# Substitutions in a nanobody against a TfoX N-terminal domain protein

The target is a TfoX N-terminal domain-containing protein from Bacillaceae. The site covered by the starting nanobody is a largely hydrophobic surface of strands and loops.

Target sequence: MEGTIERFESLRTELINHYEATKGSIFGHKGLKVQGKVFVFYNEPNIVVKLKSDDVVRALKLNGAKNFDPMGGKPMREWVEIPYGDHQQWFEYSLKGMAYVKSLLKK

Starting nanobody (VHH, 123 residues): QVQLVETGGGLVQAGGSLRLSCAASGSTSSIAMLGWFRQAPGKEREFVATITVSDGTTYYADSVKGRFTISRDNGKNMVYLQMHSLKPEDTAIYYCAALVPSPYRGRGLDEYWGQGTQVTVSS

Co-folded model of the target and the binder:
């Protein structure tokens, strides 16, 4: 659906123009970086965002959200796939992901 | 660690066909996705096609849709890019790539890259 990528591109533009994010990608998937590290990317029709543990627990309560599982049976505990049905929550969780990834880099 | 070796590049006339192969070795059971990327002179490396190992789902760049097909051999850790209707703008170094989750930490995604193979399409 054309609406799904357009929603991500709008979020992408906002985070680049008004926050600390820069353009990025991982393995051909459009995404966003903070200080050179990817914190969110588009995995049609969903986003995948890296979150600290309490934000993971909260995000997983969203309808259809699940840990990112590219291996099929070994879900990644800090990455949450958030479907288009929850797209109104994408910006909030992307901000949480940006803050989390930034916090890991100060060490 | 994953090692990737591309073969099958070469010189081909516009309109022609070519098949690239990539052999993966090392910790290959950890590979979540395989893909092809390319870099033309003076340009940034760009995505061409990806395939998800667990379910076979494929994605293509708009510039190659309908002309290129990514596929893999089950159990052999080989990935292929079949290219048809080649154009001079397809001239590039083509890289095989693997996306590997970091299972010991459960926290990261690592990218591994081959050395690349040259494809040159003459008019």
């Amino acid at each position: 659906m054309e609406g799904t990528i357009e929603r991500f591109e709008s979020l992408r533009t906002e985070l680049i123009n008004h926050y600390e994010a820069t353009k990025g990608s991982i393995f051909g998937h459009k995404g966003l970086k903070v200080q050179g590290k990817v914190f969110v990317f588009y995995n049609e029709p969903n986003i995948v965002v890296k979150l600290k543990s309490d934000d993971v627990v909260r995000a997983l309560k969203l309808n259809g959200a699940k840990n990112f599982d590219p291996m099929g049976g070994k879900p990644m505990r800090e990455w949450v796939e958030i479907p288009y049905g929850d797209h109104q929550q994408w910006f909030e969780y992307s901000l949480k992901g940006m803050a989390y990834v930034k916090s890991l880099l100060k060490k | 660690q994953v090692q990737l070796v591309e073969t099958g590049g070469g010189l081909v006339q516009a309109g022609g066909s070519l098949r690239l192969s990539c052999a993966a070795s090392g910790s290959t059971s950890s590979i979540a996705m395989l893909g092809w990327f390319r870099q033309a002179p003076g340009k940034e490396r760009e995505f061409v096609a990806t395939i998800t190992v667990s379910d076979g789902t494929t994605y293509y760049a708009d510039s190659v849709k309908g002309r290129f097909t990514i596929s893999r051999d089950n159990g052999k850790n080989m990935v292929y890019l079949q290219m048809h209707s080649l154009k001079p703008e397809d001239t590039a170094i083509y890289y095989c790539a693997a996306l590997v989750p970091s299972p010991y930490r459960g926290r990261g995604l690592d990218e591994y890259w081959g050395q690349g193979t040259q494809v040159t399409v003459s008019s």

Residues are numbered sequentially along each chain, with no antibody numbering scheme. At the outset, binder Met33, Phe37, Thr50, Ala97, Leu99 and Glu111 gather around target Phe27. Nearby, binder Pro101 and Leu109, in the third complementarity-determining region (CDR3), cover a patch that includes target Phe41, Phe68, Met71 and Met76.

Each candidate is compared with the parent sequence, the best design up to that point. All structures and effects on binding are computed predictions, not measurements.

## 1. Leu99 to Tyr

Introduced into the binder's CDR3, Leu99 to Tyr severely compromises predicted affinity. The leucine lies against target Ile26 and Phe27, whereas the tyrosine variant cannot be placed reliably on the target. A larger ring with a polar tip may not fit this hydrophobic spot. Leu99 stays.

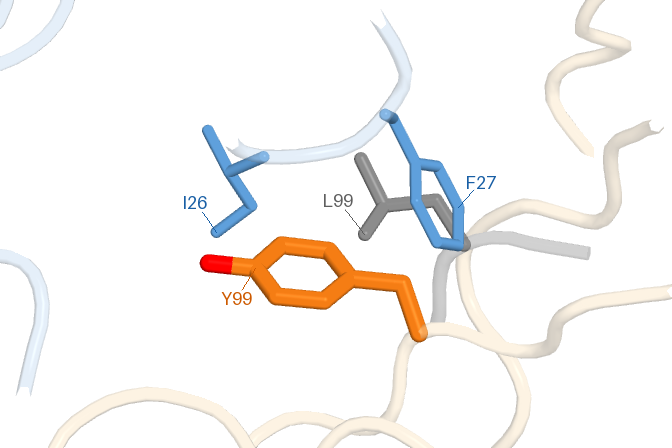
Leu99 to Tyr, with the old side chain in gray, the new one in orange, and target Ile26 and Phe27 in blue. Each close-up shows one of several predicted models, with close polar atoms joined by dashes; the discussion ignores those that don't recur across predictions.

## 2. Thr52 to Arg

The computed affinity of the Thr52 to Arg variant comes out ahead of the parent sequence. Both side chains at this CDR2 position only graze target Pro70, so the contacts do not explain the gain. Arg52 is carried forward.

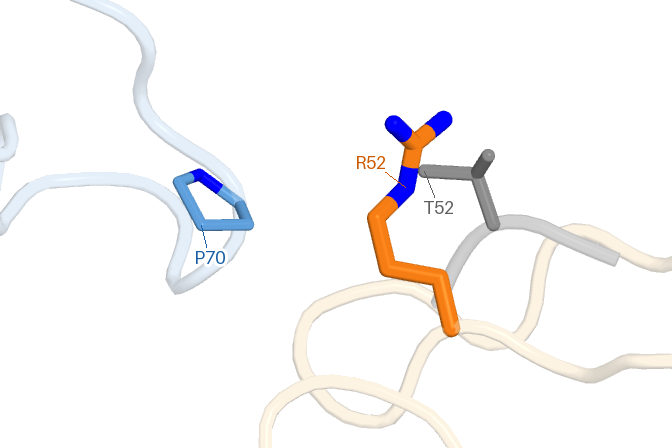
Thr52 to Arg beside target Pro70.

## 3. Gly108 to Leu

With Gly108 to Leu, the interface is expected to become weaker. This CDR3 glycine skims target Lys50, Met76 and Trp79, while leucine settles against target Lys37, Lys50 and Val101. Added packing evidently need not improve a design, and the contacts leave the cost unexplained. The substitution is dropped.

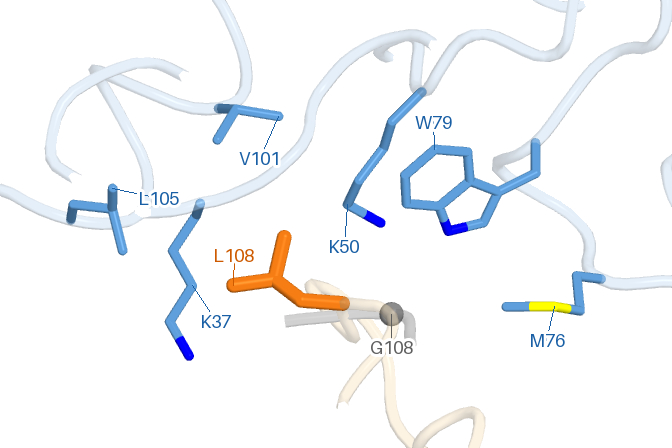
Gly108 to Leu among target Lys37, Lys50, Met76, Trp79, Val101 and Leu105.

## 4. Pro101 to Val and Gly108 to Phe

Relative to the parent sequence, Pro101 to Val with Gly108 to Phe is predicted to favor complex formation. Binder Val101 keeps the proline's contacts with target Met71 and Met76. Binder Phe108 reaches target Lys37 and Lys50, along with the target's own Val101 and Leu104 on a helix. An aromatic ring can suit such a surface, since lysine has a long hydrocarbon stem.

Polar contacts also appear elsewhere. Binder Ser54 hydrogen-bonds to the backbone of target Met71, the backbone of binder Arg107 bonds to target Trp79, and binder Asp110 forms a salt bridge with target Lys37. This candidate alone cannot divide the credit between the two substitutions, and both are kept.

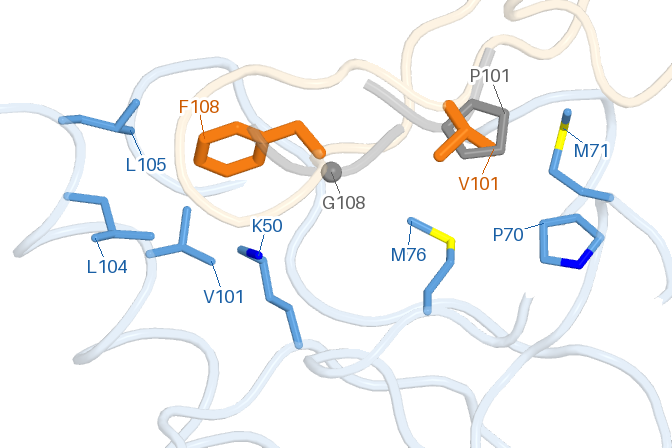
Pro101 to Val and Gly108 to Phe, with target residues including Lys50, Met71, Met76, Val101 and Leu104.

## 5. Met33 to Leu and Arg105 to Tyr

The outcome of Met33 to Leu with Arg105 to Tyr is no real change in predicted binding. In CDR1, leucine takes over the methionine's contact with target Phe27. In CDR3, the arginine only brushes target Leu104, and tyrosine finds no lasting partner. The backbone of binder Arg107 gains a hydrogen bond to target Lys50, while binder Thr50 loses touch with target Phe27. The pair appears tolerated but is not adopted.

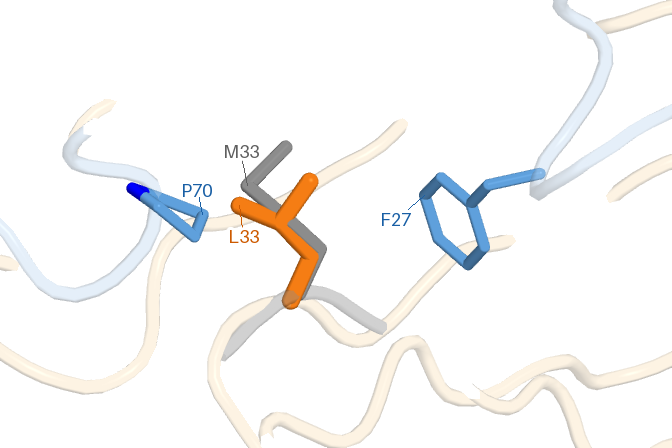
Met33 to Leu near target Phe27 and Pro70.

## 6. Asp110 to Thr

Placed in CDR3, Asp110 to Thr lowers the modelled affinity. Neutral threonine cannot keep the salt bridge to target Lys37 and makes no stable contact of its own. Binder Phe108 also leaves that lysine, and binder Ala32 and Ser54 lose their contacts with target Met71. The charge pair may help seat the wider interface, and Asp110 is retained.

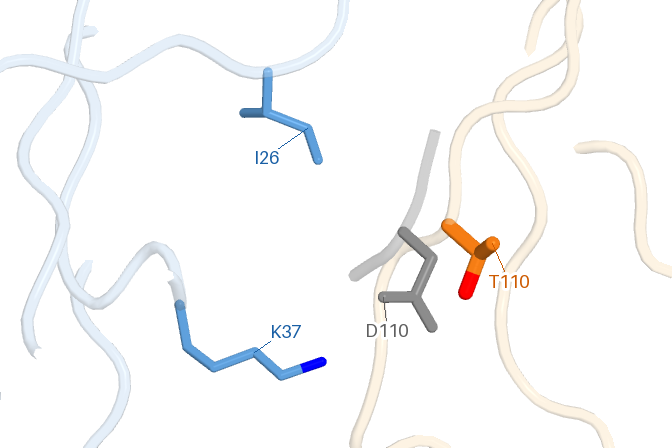
Asp110 to Thr beside target Ile26 and Lys37.

## 7. Val101 to Pro

Set against the parent sequence, the Val101 to Pro variant comes out behind in predicted affinity. Proline still rests on target Met71 and Met76, and the backbone of binder Arg107 gains a bond to target Lys50. However, binder Ala32 and Ser54 part from target Met71, and the salt bridge from binder Asp110 to target Lys37 breaks.

This reversal isolates one substitution from candidate 4 and shows that valine contributes when binder Phe108 is present. Proline's constrained backbone may hold the loop in a less suitable shape. Valine stays.

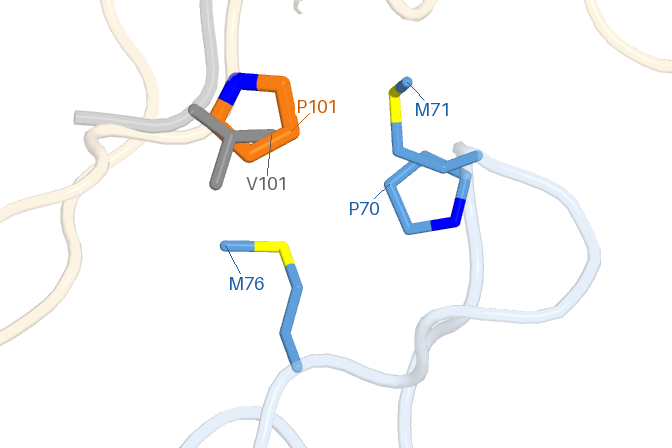
Binder Val101 to Pro against target Pro70, Met71 and Met76.

## 8. Ser54 to Leu and Leu109 to Ile

Under Ser54 to Leu and Leu109 to Ile, the modelled interface becomes much weaker. In CDR2, Leu54 trades the hydrogen bond to the backbone of target Met71 for packing against that residue and target Gly72. Binder Arg52 also meets Gly72, while binder Val101 loses Met71.

In CDR3, Ile109 touches the same target residues as the leucine: Ile26, Phe41, Phe68, Met76 and Trp79. The missing bond is a plausible cause, but isoleucine's different branching could also matter. Neither substitution is kept.

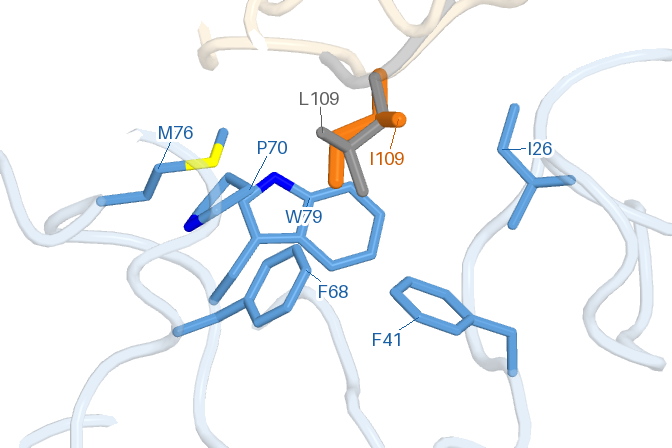
Leu109 to Ile among target Ile26, Phe41, Phe68, Pro70, Met76 and Trp79.

## 9. Glu111 to Asp

Compared with the parent sequence, Glu111 to Asp is predicted to favor formation of the complex. In the parent, this CDR3 glutamate touches target Ile26 and hydrogen-bonds to the backbone of target Phe27. Aspartate does both and also packs against Phe27, as binder framework residue Trp113 now does. Being one methylene shorter, it may let the surfaces sit closer. Asp111 joins the parent sequence.

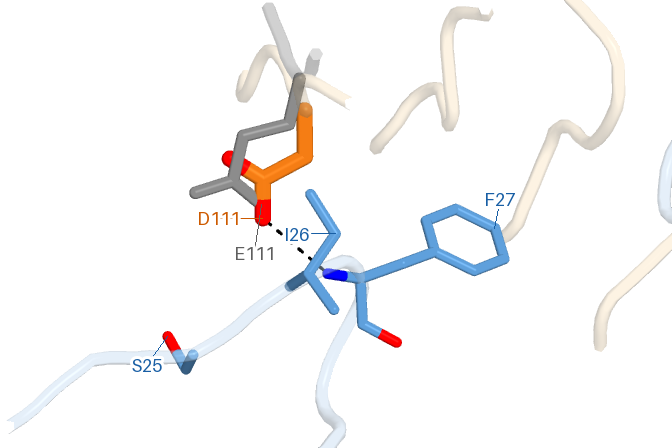
Glu111 to Asp beside target Ser25, Ile26 and Phe27.

## 10. Asp111 to Val

The result of Asp111 to Val is a large loss of computed binding. Valine still touches target Phe27, but its side chain cannot hydrogen-bond to the backbone, and contact with target Ile26 goes. Binder Ala32 and Ser54 lose target Met71, and a backbone bond to target Lys50 passes from binder Gly106 to Arg107. The target backbone here probably needs a polar partner. Asp111 remains.

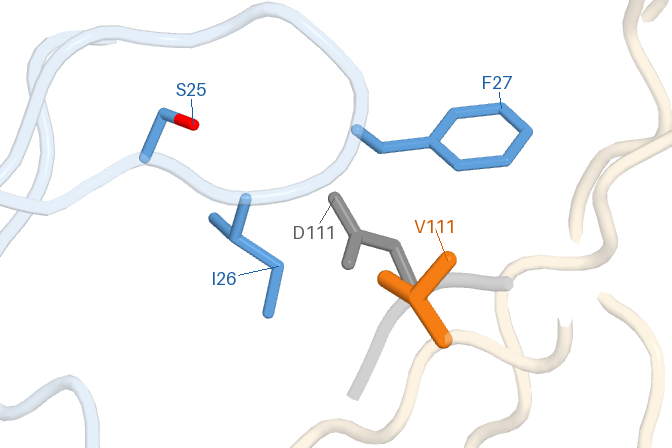
Asp111 to Val with target Ser25, Ile26 and Phe27.

## 11. Asp111 to Ser

Introduced at the same position, Asp111 to Ser reduces predicted affinity. Serine preserves the packing against target Ile26 and Phe27 as well as the backbone hydrogen bond, and binder Arg107 adds a backbone bond to target Lys50. The milder loss than with valine fits a role for the bond to Phe27. The contacts do not show why aspartate does better still, though its charge or geometry may help. Serine is set aside.

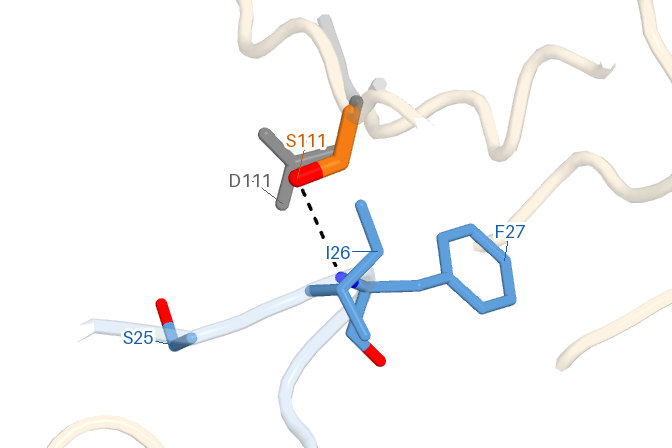
Asp111 to Ser next to target Ser25, Ile26 and Phe27.

## 12. Val101 to Phe

The expected affinity of the binder's Val101 to Phe variant falls behind that of the parent sequence. The ring keeps the contacts with target Met71 and Met76 and adds target Pro70, so no lost contact accounts for the decline. With proline also trailing valine, this position may prefer a compact side chain on a less constrained backbone. The parent is unchanged.

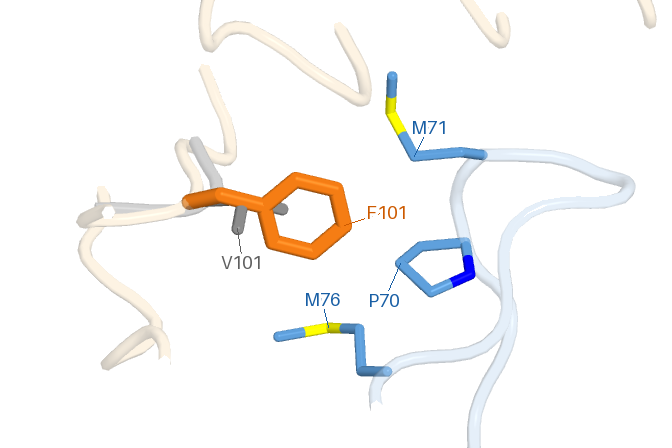
Binder Val101 to Phe against target Pro70, Met71 and Met76.

## 13. Leu99 to Arg

With Leu99 to Arg, the interface is predicted to become far weaker. No dependable arrangement of the complex emerges, so new contacts cannot be described. Burying a charge where leucine meets target Ile26 and Phe27 is probably costly, and arginine, like tyrosine, is larger and more polar than leucine. Leu99 is kept.

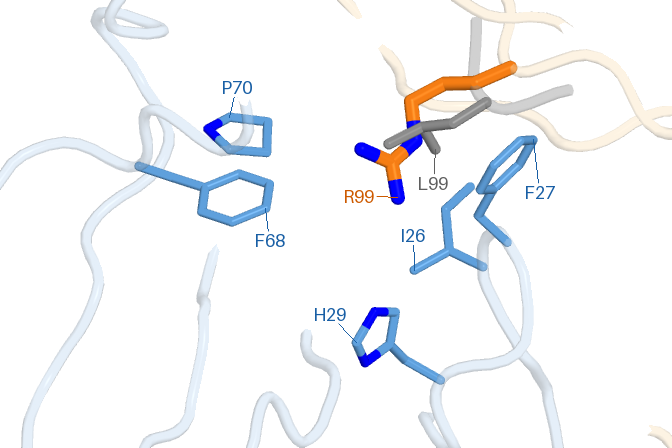
Leu99 to Arg among target Ile26, Phe27, His29, Phe68 and Pro70.

## 14. Asp110 to Leu

Relative to the parent sequence, Asp110 to Leu is computed to disfavor complex formation. The salt bridge gives way to glancing contact with target Ile26 and Lys37, and binder Phe108 again slips off the lysine. Polar threonine and hydrophobic leucine both fall short, which points to the negative charge as the useful feature. The aspartate stays.

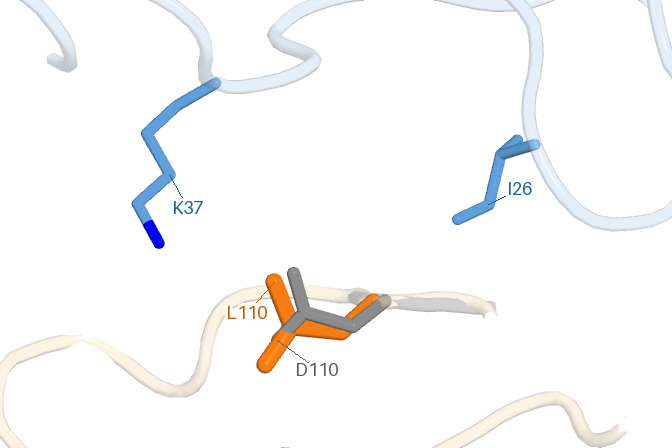
Asp110 to Leu beside target Ile26 and Lys37.

## 15. Leu109 to Trp and Asp110 to Asn

The outcome of Leu109 to Trp with Asp110 to Asn is a steep loss of predicted binding. Tryptophan keeps most of the leucine's partners but exchanges target Phe41 for Pro70, suggesting that the bulky ring sits differently. Asparagine resembles aspartate without the charge; it gives up the salt bridge to target Lys37 and only grazes target Ile26. Either substitution or both could be responsible, and both are discarded.

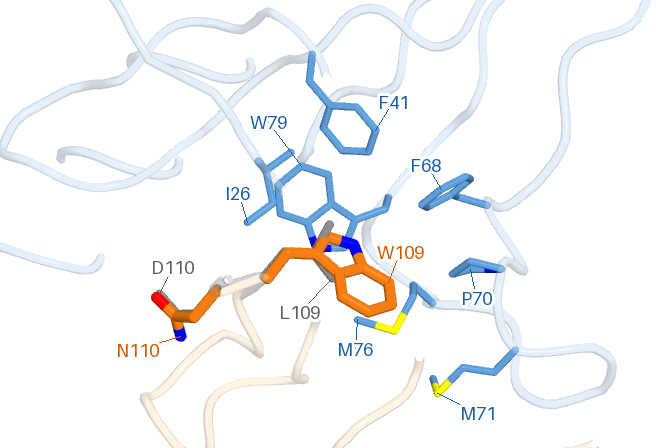
Leu109 to Trp and Asp110 to Asn, with target residues including Ile26, Phe41, Phe68, Pro70 and Trp79.

## 16. Gly35 to Ser

Introduced into CDR1, Gly35 to Ser sharply lowers the modelled affinity. Glycine scarcely reaches target Phe27. Serine presses against it, and binder Phe37 and Thr50 lose their contacts with that residue. The absence of a side chain probably leaves room for the target's ring, so even a small addition crowds it. Gly35 is retained.

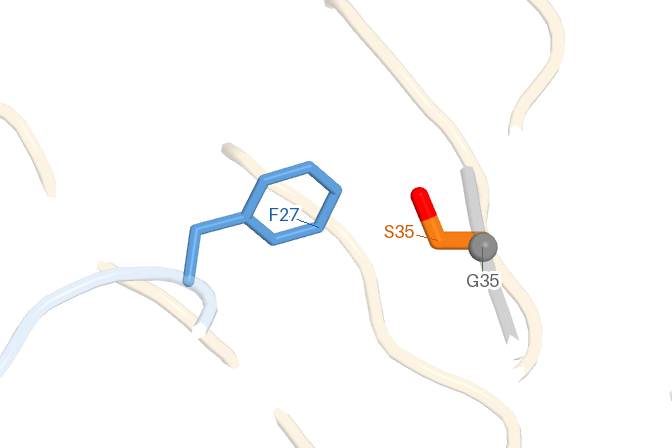
Gly35 to Ser next to target Phe27.

## 17. Ala97 to Thr and Ala98 to Arg

The variant carrying Ala97 to Thr and Ala98 to Arg comes out far behind the parent sequence in predicted affinity. At the base of CDR3, Ala97 lies against target Phe27, and Ala98 makes only marginal contact with it. The variant has no trustworthy placement on the target. Added bulk may crowd the ring or reshape the loop, but the two effects cannot be separated. Both alanines stay.

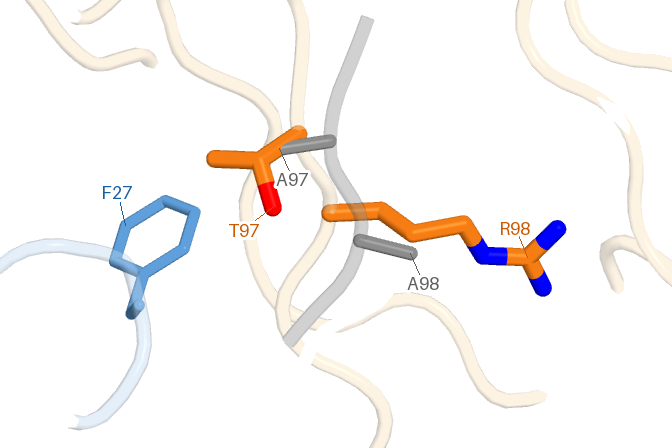
Ala97 to Thr and Ala98 to Arg near target Phe27.

## The final design

The best design is candidate 9, which carries Thr52 to Arg, Pro101 to Val, Gly108 to Phe and Glu111 to Asp. It is predicted to bind far better than the starting nanobody, and its interface is modelled with confidence.

Final sequence: QVQLVETGGGLVQAGGSLRLSCAASGSTSSIAMLGWFRQAPGKEREFVATIRVSDGTTYYADSVKGRFTISRDNGKNMVYLQMHSLKPEDTAIYYCAALVVSPYRGRFLDDYWGQGTQVTVSS

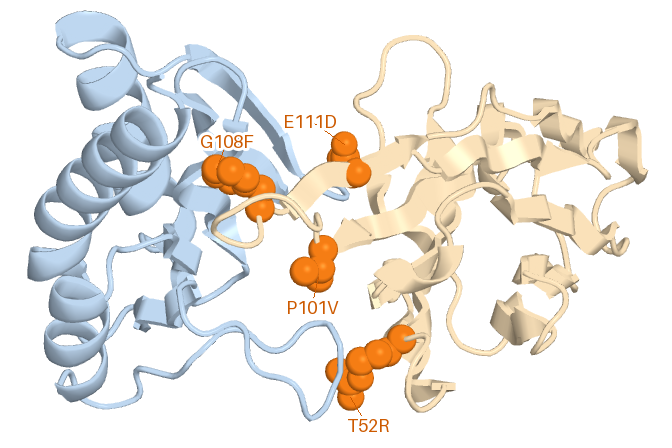
The whole final complex, with the target in pale blue, the binder in pale orange, and side chains that differ from the start as orange spheres.

## What this target wants from a binder

The predictions favor a close-fitting, mostly hydrophobic pocket for target Phe27, lined by binder Met33, Phe37, Thr50, Ala97, Leu99 and Trp113, with Gly35 apparently leaving room. Leucine seems acceptable at binder position 33. Beside this pocket, they favor leucine at binder position 109 against target Ile26, Phe41, Phe68, Met76 and Trp79, and valine at 101 against target Met71 and Met76. Binder Phe108 extends the interface to the target helix, though its separate benefit is untested. Binder Arg52 is favored for reasons the contacts do not reveal.

Among polar groups, the predictions favor aspartate at binder position 110, paired with target Lys37, and at 111, bonded to the backbone of target Phe27. The best design also has hydrogen bonds from binder Ser54 to the backbone of target Met71, and from the backbones of binder Gly106 and Arg107 to target Lys50 and Trp79, respectively.

In the binder, the predictions argue against added bulk at 35, large polar or charged residues at 99, proline or phenylalanine at 101, leucine at 108 alongside Pro101, and neutral replacements at 110 or 111. They also disfavor the paired substitutions tried at 54 and 109, at 109 and 110, and at 97 and 98. Extra packing often accompanies a poorer prediction here, so the safer course is to preserve the fit around target Phe27 and the polar contacts nearby.